# Mutating an antibody Fv against phosphoenolpyruvate carboxykinase

Target, phosphoenolpyruvate carboxykinase (possibly a single domain of it): MKKLFSVLTDDLEHCFVCDSSPVAIHHIFYGTSNRKKSETYGFLVPLHPYFHTNSDNAIHRGNKQLDLHLKQLAQSYYEENIGTREEFIKEFGRNYL

Starting Fv, numbered sequentially along VH and along VL: VH: EVQLVESGGGLVQPGGSLRLSCAASGFIFNIHAQHWVRQAPGKGLEWVASIIWVDGSTSYADSVKGRFTISADTSKNTAYLQMNSLRAEDTAVYYCARKGPSSTRYWGQGTLVTVSS VL: DIQMTQSPSSLSASVGDRVTITCRASQSISGGVAWYQQKPGKAPKLLIYSSSSLYSGVPSRFSGSRSGTDFTLTISSLQPEDFATYYCQQSDFNRLTFGQGTKVEIK

In silico complex, binder last:
């Protein structure tokens, strides 16, 4: 069984933003089809509930700035290590850079 | 390579004001938390203030609340500490520290603030 | 707020000794603690994160552990470069708490 991994951090126990606990693992490209792609590429980061689910500044409650920054980070990694911008757009549907 | 450089320290009289800067280089994403931590001569580390870059949220130690203000300018990749109503007990080396993208933690080398008549 | 009580405040040891430093949280915390080493005139350096994870480039003689609200830094065989002051640090969201520090001196 394949374990979750991240290409963006080797610390899955502390928040990617603030270094505190507890955390949940956030799929940078979320939604039905994109969740598996995020797992495949390792586009995962740990987030404190403040940023994930539990405040007005949470991604899942509308923090578009954090959401965009994380997608840009993943796309930058993709373009440096995996493929071209055009291939990224085909895979994920949009250019975030 | 990521570097943090503090500036703005100096000698100031009690009741005075001073503004510290923490400039970051080699880091292009403004997601991670930034902190000010001080150390009085011969004493331990004391957290002062924090800012979360992405949403601007702040926290302060009780000893400085109402007198100090942390802020950030994302276009300059620089955090600031505005220190007002300074007291002798604020005398310390002030470090800026920043969370990195992994287990990495970055620290500057510090700037000395001396509050004395 | 959470207090981190560090002990001892100082200790004297010889090269080769096993050294143990303890940090106690005033209440249960869900996350771990970080351990820092600081030499005079220098910024702190990270040794251990998440209570027991060794930071990259740190010698394996350093280790950390947790039992409930008690956190321990151990140096298995003290070396000359290990004479320094050590701090534990806890994060609660965007607030940090440091222990008071433990100065390790040559005997």
């Amino acid at each position: 069984m394949k374990k979750l991994f991240s290409v963006l951090t080797d610390d899955l126990e502390h928040c990617f933003v603030c270094d505190s606990s507890p955390v949940a693992i956030h799929h940078i490209f979320y939604g039905t089809s994109n969740r598996k792609k995020s797992e495949t590429y390792g586009f995962l980061v740990p987030l404190h509930p403040y940023f994930h689910t539990n405040s007005d500044n949470a991604i899942h409650r509308g923090n578009k700035q954090l959401d965009l920054h994380l997608k840009q980070l993943a796309q930058s990694y993709y373009e440096e290590n995996i493929g071209t911008r055009e291939e990224f757009i085909k895979e994920f549907g949009r250019n975030y850079l | 390579e990521v570097q943090l450089v503090e500036s703005g320290g100096g000698l100031v009289q009690p009741g005075g004001s001073l503004r510290l800067s923490c400039a970051a280089s080699g880091f292009i994403f403004n997601i991670h938390a930034q902190h000010w931590v001080r150390q009085a001569p011969g004493k331990g580390l004391e957290w002062v203030a924090s800012i979360i870059w992405v949403d601007g949220s702040t926290s302060y130690a009780d000893s400085v609340k109402g007198r100090f203000t942390i802020s950030a300018d994302t276009s300059k990749n620089t955090a600031y500490l505005q220190m007002n109503s300074l007291r002798a007990e604020d005398t310390a080396v002030y470090y800026c520290a920043r969370k990195g993208p992994s287990s990495t933690r970055y620290w500057g080398q510090g700037t000395l603030v001396t509050v004395s008549s | 707020d959470i207090q981190m009580t560090q002990s001892p405040s100082s200790l004297s040891a010889s090269v080769g000794d096993r050294v143990t430093i303890t940090c106690r949280a005033s209440q249960s915390i869900s996350g771990g603690v970080a351990w820092y080493q600081q030499k005079p005139g220098k910024a702190p350096k990270l040794l251990i994160y998440s209570s027991s994870s060794l930071y990259s480039g740190v010698p394996s003689r350093f280790s950390g552990s947790r039992s409930g609200t008690d956190f321990t830094l151990t140096i298995s065989s003290l070396q000359p470069e290990d004479f320094a002051t050590y701090y534990c640090q806890q994060s609660d969201f965007n607030r940090l708490t440091f222990g008071q520090g433990t100065k390790v001196e040559i005997k």

All structures and binding changes here are computed predictions, and none has been measured at the bench.

## Trial 1: VH K99A

Provided VH K99A is the only change, the Fv's predicted hold on the target stays about the same. In CDR-H3, Lys99 lies against the target's Phe16, Cys18 and Asp19 and forms a salt bridge with Asp19. Alanine only grazes Asp19.

Elsewhere, VH Pro101 loses its backbone hydrogen bond to target Thr9, while the VL Gly31 backbone gains one to Ser21 and VL Phe93 meets His48. These gains may offset the losses, or the salt bridge may contribute little. The starting design remains the running best.

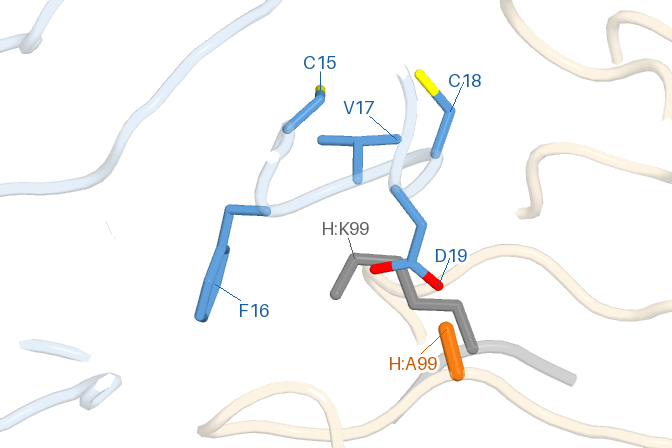
VH K99A beside target residues Cys15 to Asp19, with the old side chain in gray, the new one in orange and the target in blue. Here and below, any dashes link polar atoms that lie close in one sampled model; only those that persist from model to model count as bonds in the text.

## Trial 2: VH I52S and VH S57R

The Fv is modified through VH I52S and VH S57R, and its predicted affinity falls. Both sit in CDR-H2, where Ile52 rests on the target's Val17 and Phe51 and Ser57 has no stable contact. The mutant cannot be placed reliably on the target, so its contacts are unknown.

A small, polar serine would plausibly leave that hydrophobic patch uncovered, but the arginine could also be responsible. Neither mutation is kept.

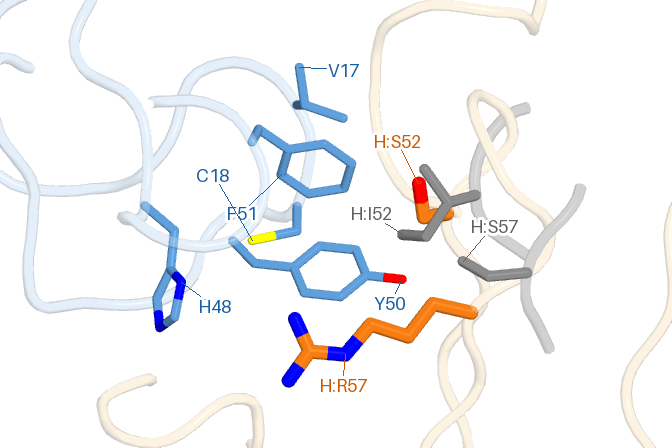
VH I52S and VH S57R with target Val17, Cys18, His48, Tyr50 and Phe51.

## Trial 3: VH D55R and VL Y49H

What happens with VH D55R and VL Y49H is that predicted binding goes down. Asp55, in CDR-H2, only brushes the target's Phe51 and Asn57, while the framework residue Tyr49 leans on the target's Asp11. No dependable complex emerges for the mutant.

One mutation lengthens a side chain and reverses its charge, and the other shrinks an aromatic ring. Their effects cannot be separated, and both are dropped.

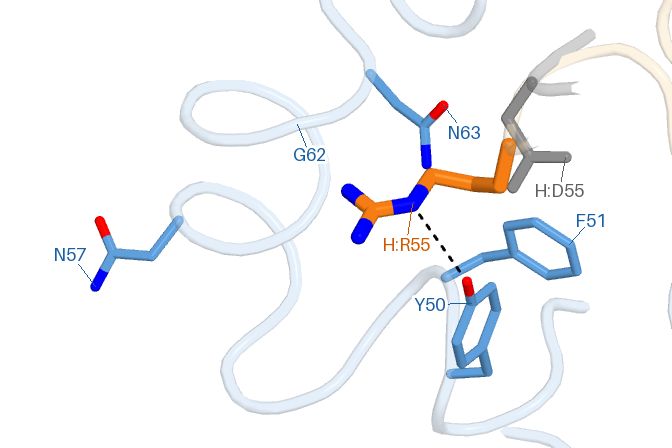
VH D55R with target Tyr50, Phe51, Asn57, Gly62 and Asn63.

## Trial 4: VH R105E

With VH R105E in place, predicted binding falls. Arg105, in CDR-H3, forms a salt bridge with the target's Asp19, and the glutamate version has no well-defined binding mode. The likely reason is electrostatic, since a carboxylate would repel the aspartate that arginine attracts. Arg105 stays.

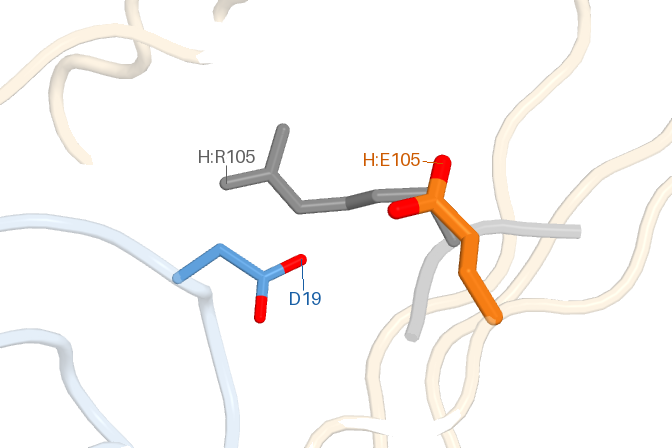
VH R105E with target Asp19.

## Trial 5: VH K99S

Provided the starting design carries only VH K99S, its modelled grip is roughly unchanged. Serine replaces the lysine's salt bridge and its packing along target Phe16, Cys18 and Asp19 with a hydrogen bond to Asp19.

Together with the alanine result, this suggests that the starting design needs neither length nor positive charge here. Serine offers no clear advantage, so the running best keeps Lys99.

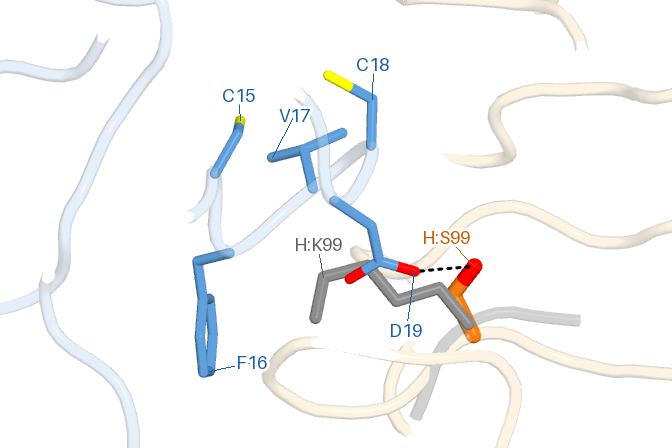
VH K99S beside the target stretch from Cys15 to Asp19.

## Trial 6: VH D55W

VH D55W modifies CDR-H2, and computed affinity falls. Asp55 makes only glancing contact with the target's Phe51 and Asn57, and with tryptophan there the Fv's position becomes uncertain.

Such light contacts do not explain the loss. There may be too little room for a large side chain, which would also fit the arginine in trial 3, or the aspartate may help shape its own loop. The mutation is discarded.

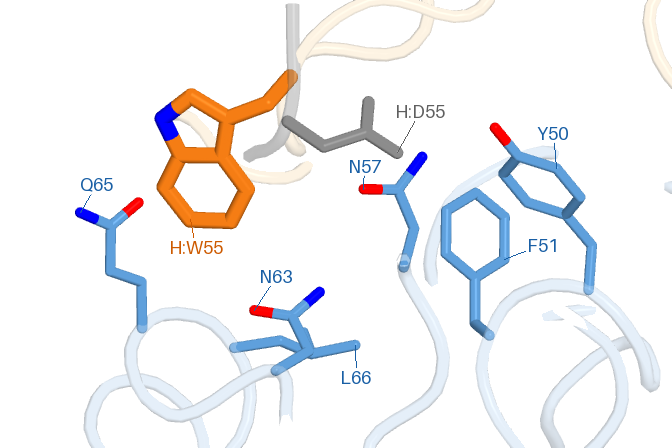
VH D55W among target Tyr50, Phe51, Asn57, Asn63, Gln65 and Leu66.

## Trial 7: VH K99R

What VH K99R does to predicted binding is lower it. Arginine keeps the positive charge that lets Lys99 pair with target Asp19, yet the mutant yields no trustworthy arrangement on the target.

Since alanine and serine are tolerated, size seems to matter more than charge. The broad guanidinium group may not fit where the slimmer lysine runs past target Phe16 and Cys18. Lys99 is retained.

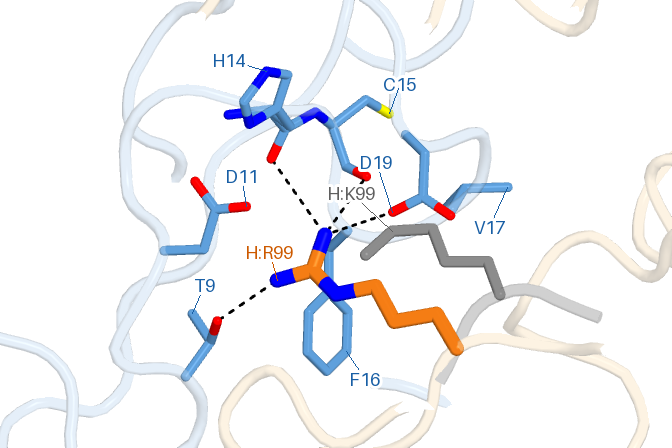
VH K99R with target Thr9, Asp11, His14, Cys15, Phe16, Val17 and Asp19.

## Trial 8: VH S102R

With VH S102R in place, binding is expected to weaken. Ser102, in CDR-H3, nestles against the target's Thr9 and hydrogen-bonds to both the backbone and the side chain of Asp10. The arginine mutant settles into no convincing complex.

Although the nearby target residues Asp10 and Asp11 are acidic, a long cation probably cannot reproduce the close fit of a small hydroxyl. The starting design is still the running best.

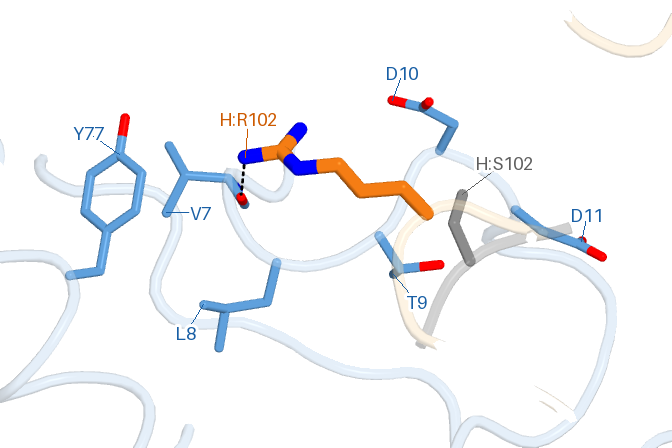
VH S102R with target Val7 to Asp11 and Tyr77.

## Trial 9: VH H32Y and VL Y49R

Provided VH H32Y and VL Y49R are both present, the predicted hold tightens greatly. In CDR-H1, His32 lies on the target's Phe16 and hydrogen-bonds to its backbone. Tyr32 instead spans Phe16, Val17 and His69 and hydrogen-bonds to His69, bridging a target loop and helix. At VL position 49, tyrosine's contact with Asp11 gives way to a salt bridge from arginine to Asp10.

The neighbors adjust too. VH Phe29 reaches target His69, and VH Ile31 leaves Phe16 and meets Gln65. VH Lys99 trades its Asp19 salt bridge for a hydrogen bond to the Phe16 backbone, and VH Pro101 loses its bond to Thr9.

Wider aromatic coverage and better charge pairing are both plausible causes, but neither mutation is tested alone. The double mutant becomes the running best.

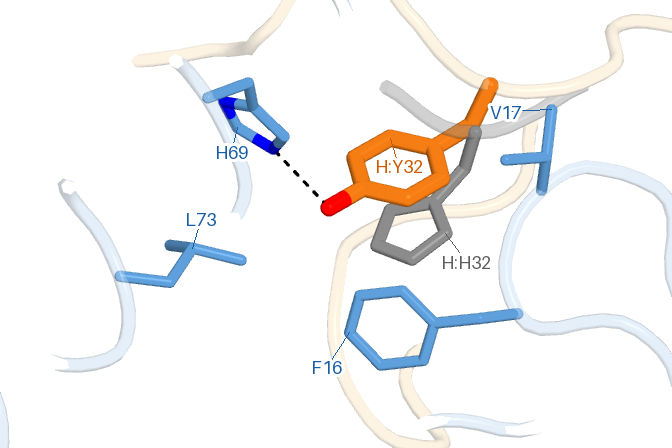
VH H32Y with target Phe16, Val17, His69 and Leu73.

## Trial 10: VH F29Y

The new running best is modified through VH F29Y, and its predicted affinity falls. Either ring at this CDR-H1 position rests on the target's helical His69 and Leu73, and VL Ser50 even gains a hydrogen bond to Glu13.

The contacts therefore do not account for the decline. One possibility is that the added hydroxyl sits in hydrophobic surroundings without a partner. Phe29 stays.

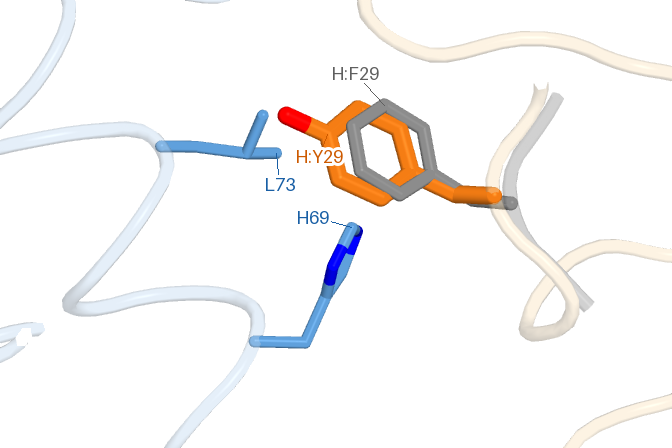
VH F29Y with target His69 and Leu73.

## Trial 11: VH K99Y and VL R49H

What happens with VH K99Y and VL R49H is that computed binding goes down sharply. In the running best, Lys99 hydrogen-bonds to the target's Phe16 backbone and lies along Val17 and Asp19, while Arg49 pairs with Asp10. The mutant's placement is too uncertain to describe.

Tyrosine may crowd position 99, as arginine seems to, and a shorter, mostly neutral histidine is unlikely to keep the salt bridge. Either could explain the drop, and neither is kept.

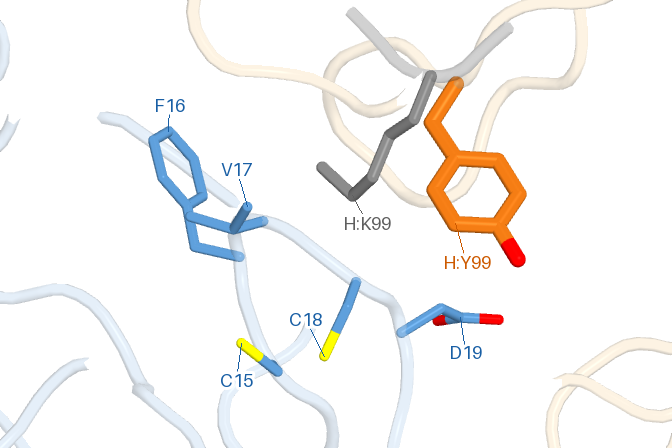
VH K99Y beside target Cys15, Phe16, Val17, Cys18 and Asp19.

## Trial 12: VL D92N

With VL D92N in place, predicted binding rises greatly. Asp92, in CDR-L3, only skims the target's Ser20 and Ser21, and asparagine just grazes Ser20. Farther off, VH Ser102 gains contact with Thr9.

These small shifts hardly explain so large a change. Asparagine keeps aspartate's shape but not its charge, so it may ease repulsion from the target loop that carries Asp19. The mutation joins VH H32Y and VL Y49R in the running best.

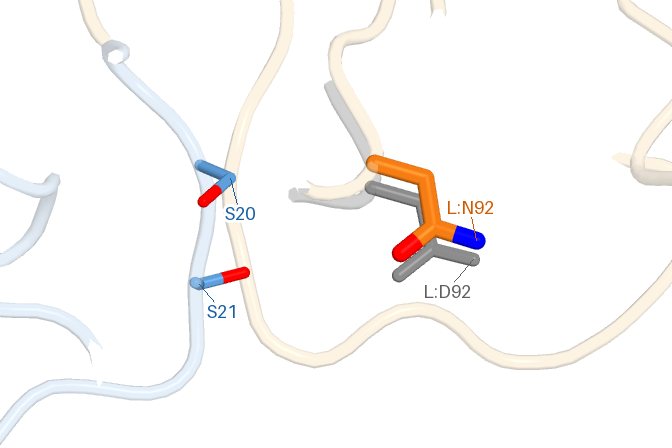
VL D92N with target Ser20 and Ser21.

## Trial 13: VH V54F and VL S30G

Provided VH V54F and VL S30G are present, the modelled hold loosens severely. Val54, in CDR-H2, fits against the target's helical Gln65 and Leu66, whereas phenylalanine lies on Phe51 and Asn63 instead. In CDR-L1, Ser30 hydrogen-bonds to target Ser21, which glycine scarcely reaches.

VH Phe29 also loses target Leu73, and VH Ser102 loses Thr9. New VL contacts, from Gly32 to Glu13, Arg49 to Asp11 and Ser91 to the Asp19 backbone, do not appear to compensate. The larger ring may push VH off the helix, though the missing serine hydroxyl could matter too. Both mutations are set aside.

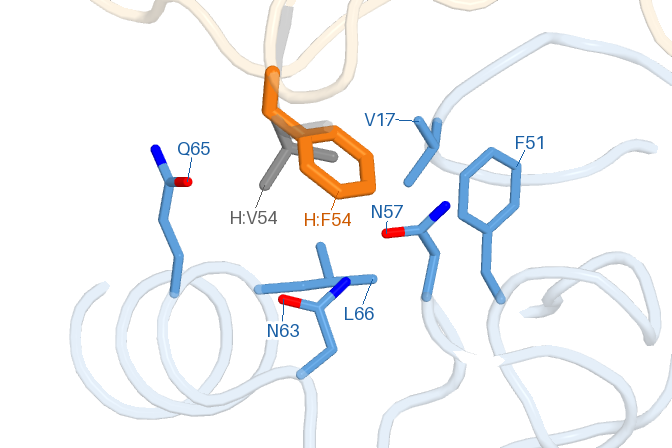
VH V54F among target Val17, Phe51, Asn57, Asn63, Gln65 and Leu66.

## Trial 14: VH Y32A and VH P101N

VH Y32A and VH P101N modify the Fv together, and its expected affinity falls steeply. Tyr32 covers the target's Phe16, Val17 and His69 and hydrogen-bonds to His69, while Pro101, in CDR-H3, only brushes Phe16 and Leu73. No credible binding geometry results.

Alanine can supply neither the ring nor the hydroxyl, which makes it a natural suspect. Replacing proline may also slacken CDR-H3, however, so the cause remains open. The running best is unchanged.

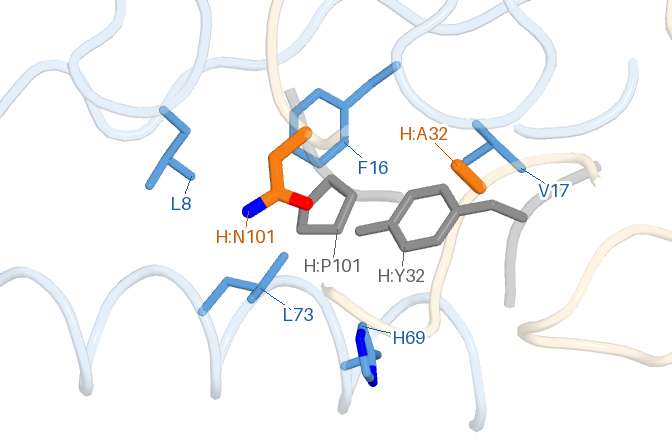
VH Y32A and VH P101N with target Leu8, Phe16, Val17, His69 and Leu73.

## Trial 15: VH I31L and VH K99R

What VH I31L and VH K99R do to predicted binding is reduce it sharply. Ile31, in CDR-H1, sits against the target's Gln65 and His69. Lys99 runs along Val17, Cys18 and Asp19 and hydrogen-bonds to the Phe16 backbone. The mutant cannot be positioned with any certainty.

K99R alone is unfavorable in trial 7, so it probably contributes here. Whether leucine's different branching adds to the loss is unknown. Neither is carried forward.

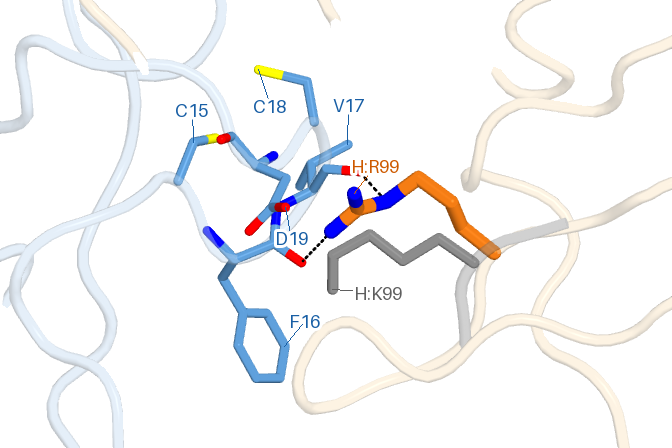
VH K99R beside target residues Cys15 to Asp19.

## Trial 16: VH I52W

With VH I52W in place, computed binding falls steeply. Ile52 rests on the target's Phe51, and tryptophan keeps that contact while adding Cys18. VH Lys99 also regains its salt bridge with Asp19.

However, VH Ala33 loses both its contact with Cys18 and its backbone-to-backbone hydrogen bond with Val17, and VH Phe29 comes off Leu73. The indole seems to act as a wedge that lifts CDR-H1 away. Given the paired serine mutant in trial 2, a medium-sized hydrophobic residue may fit best. Ile52 stays.

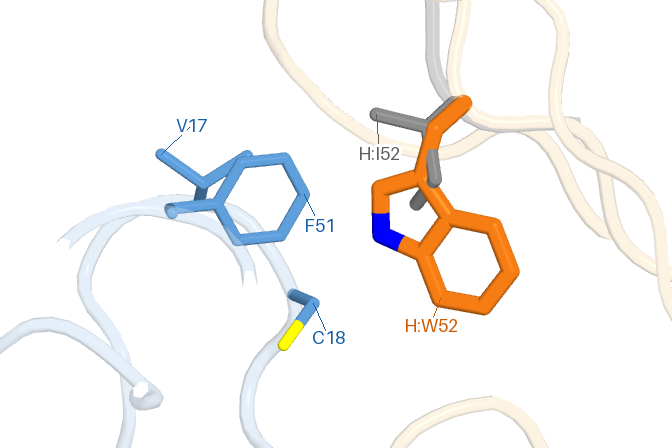
VH I52W with target Val17, Cys18 and Phe51.

## The final design and what the target asks of a binder

The best design overall comes from trial 12 and carries VH H32Y, VL Y49R and VL D92N. It is predicted to bind far better than the start, with a confidently modelled interface.

Final Fv: VH: EVQLVESGGGLVQPGGSLRLSCAASGFIFNIYAQHWVRQAPGKGLEWVASIIWVDGSTSYADSVKGRFTISADTSKNTAYLQMNSLRAEDTAVYYCARKGPSSTRYWGQGTLVTVSS VL: DIQMTQSPSSLSASVGDRVTITCRASQSISGGVAWYQQKPGKAPKLLIRSSSSLYSGVPSRFSGSRSGTDFTLTISSLQPEDFATYYCQQSNFNRLTFGQGTKVEIK

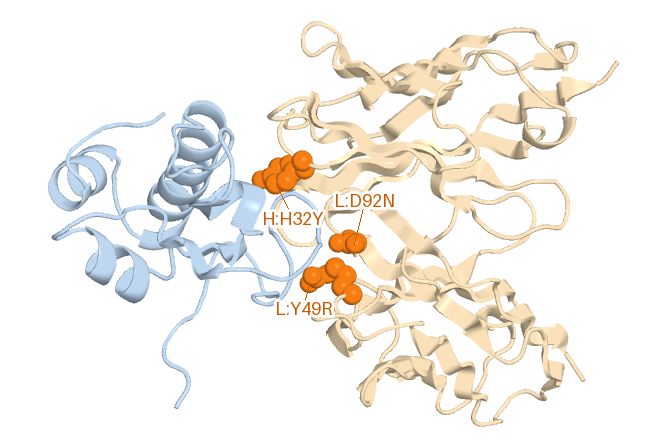
The whole final complex, with the target in pale blue, the Fv in pale orange and the side chains that differ from the start as orange spheres.

On the target's hydrophobic and helical surfaces, the predictions favor closely fitted aromatic and aliphatic side chains. VH Tyr32 bridges Phe16, Val17 and His69, VH Phe29 covers His69 and Leu73, and VH Ile31 and Val54 line the helix around Gln65. VH Ile52 and VL Phe93 share Phe51, while the VH Ala33 backbone bonds to Val17.

Along the target's acidic loop, they favor well-placed positive charge, with VL Arg49 facing Asp10 and Asp11 and VH Arg105 facing Asp19, plus a neutral amide at VL 92. Small polar residues fill out the interface: VH Ser102 by Leu8 and Thr9, VL Ser30 by Ser21, and VH Asp55 by Tyr50 and Asn57. VH 99 suits lysine and, at least in the starting design, tolerates alanine or serine.

The predictions disfavor an acid at VH 105, tyrosine at VH 29, tryptophan at VH 52 or 55, and arginine at VH 99 or 102, even with a target aspartate close by.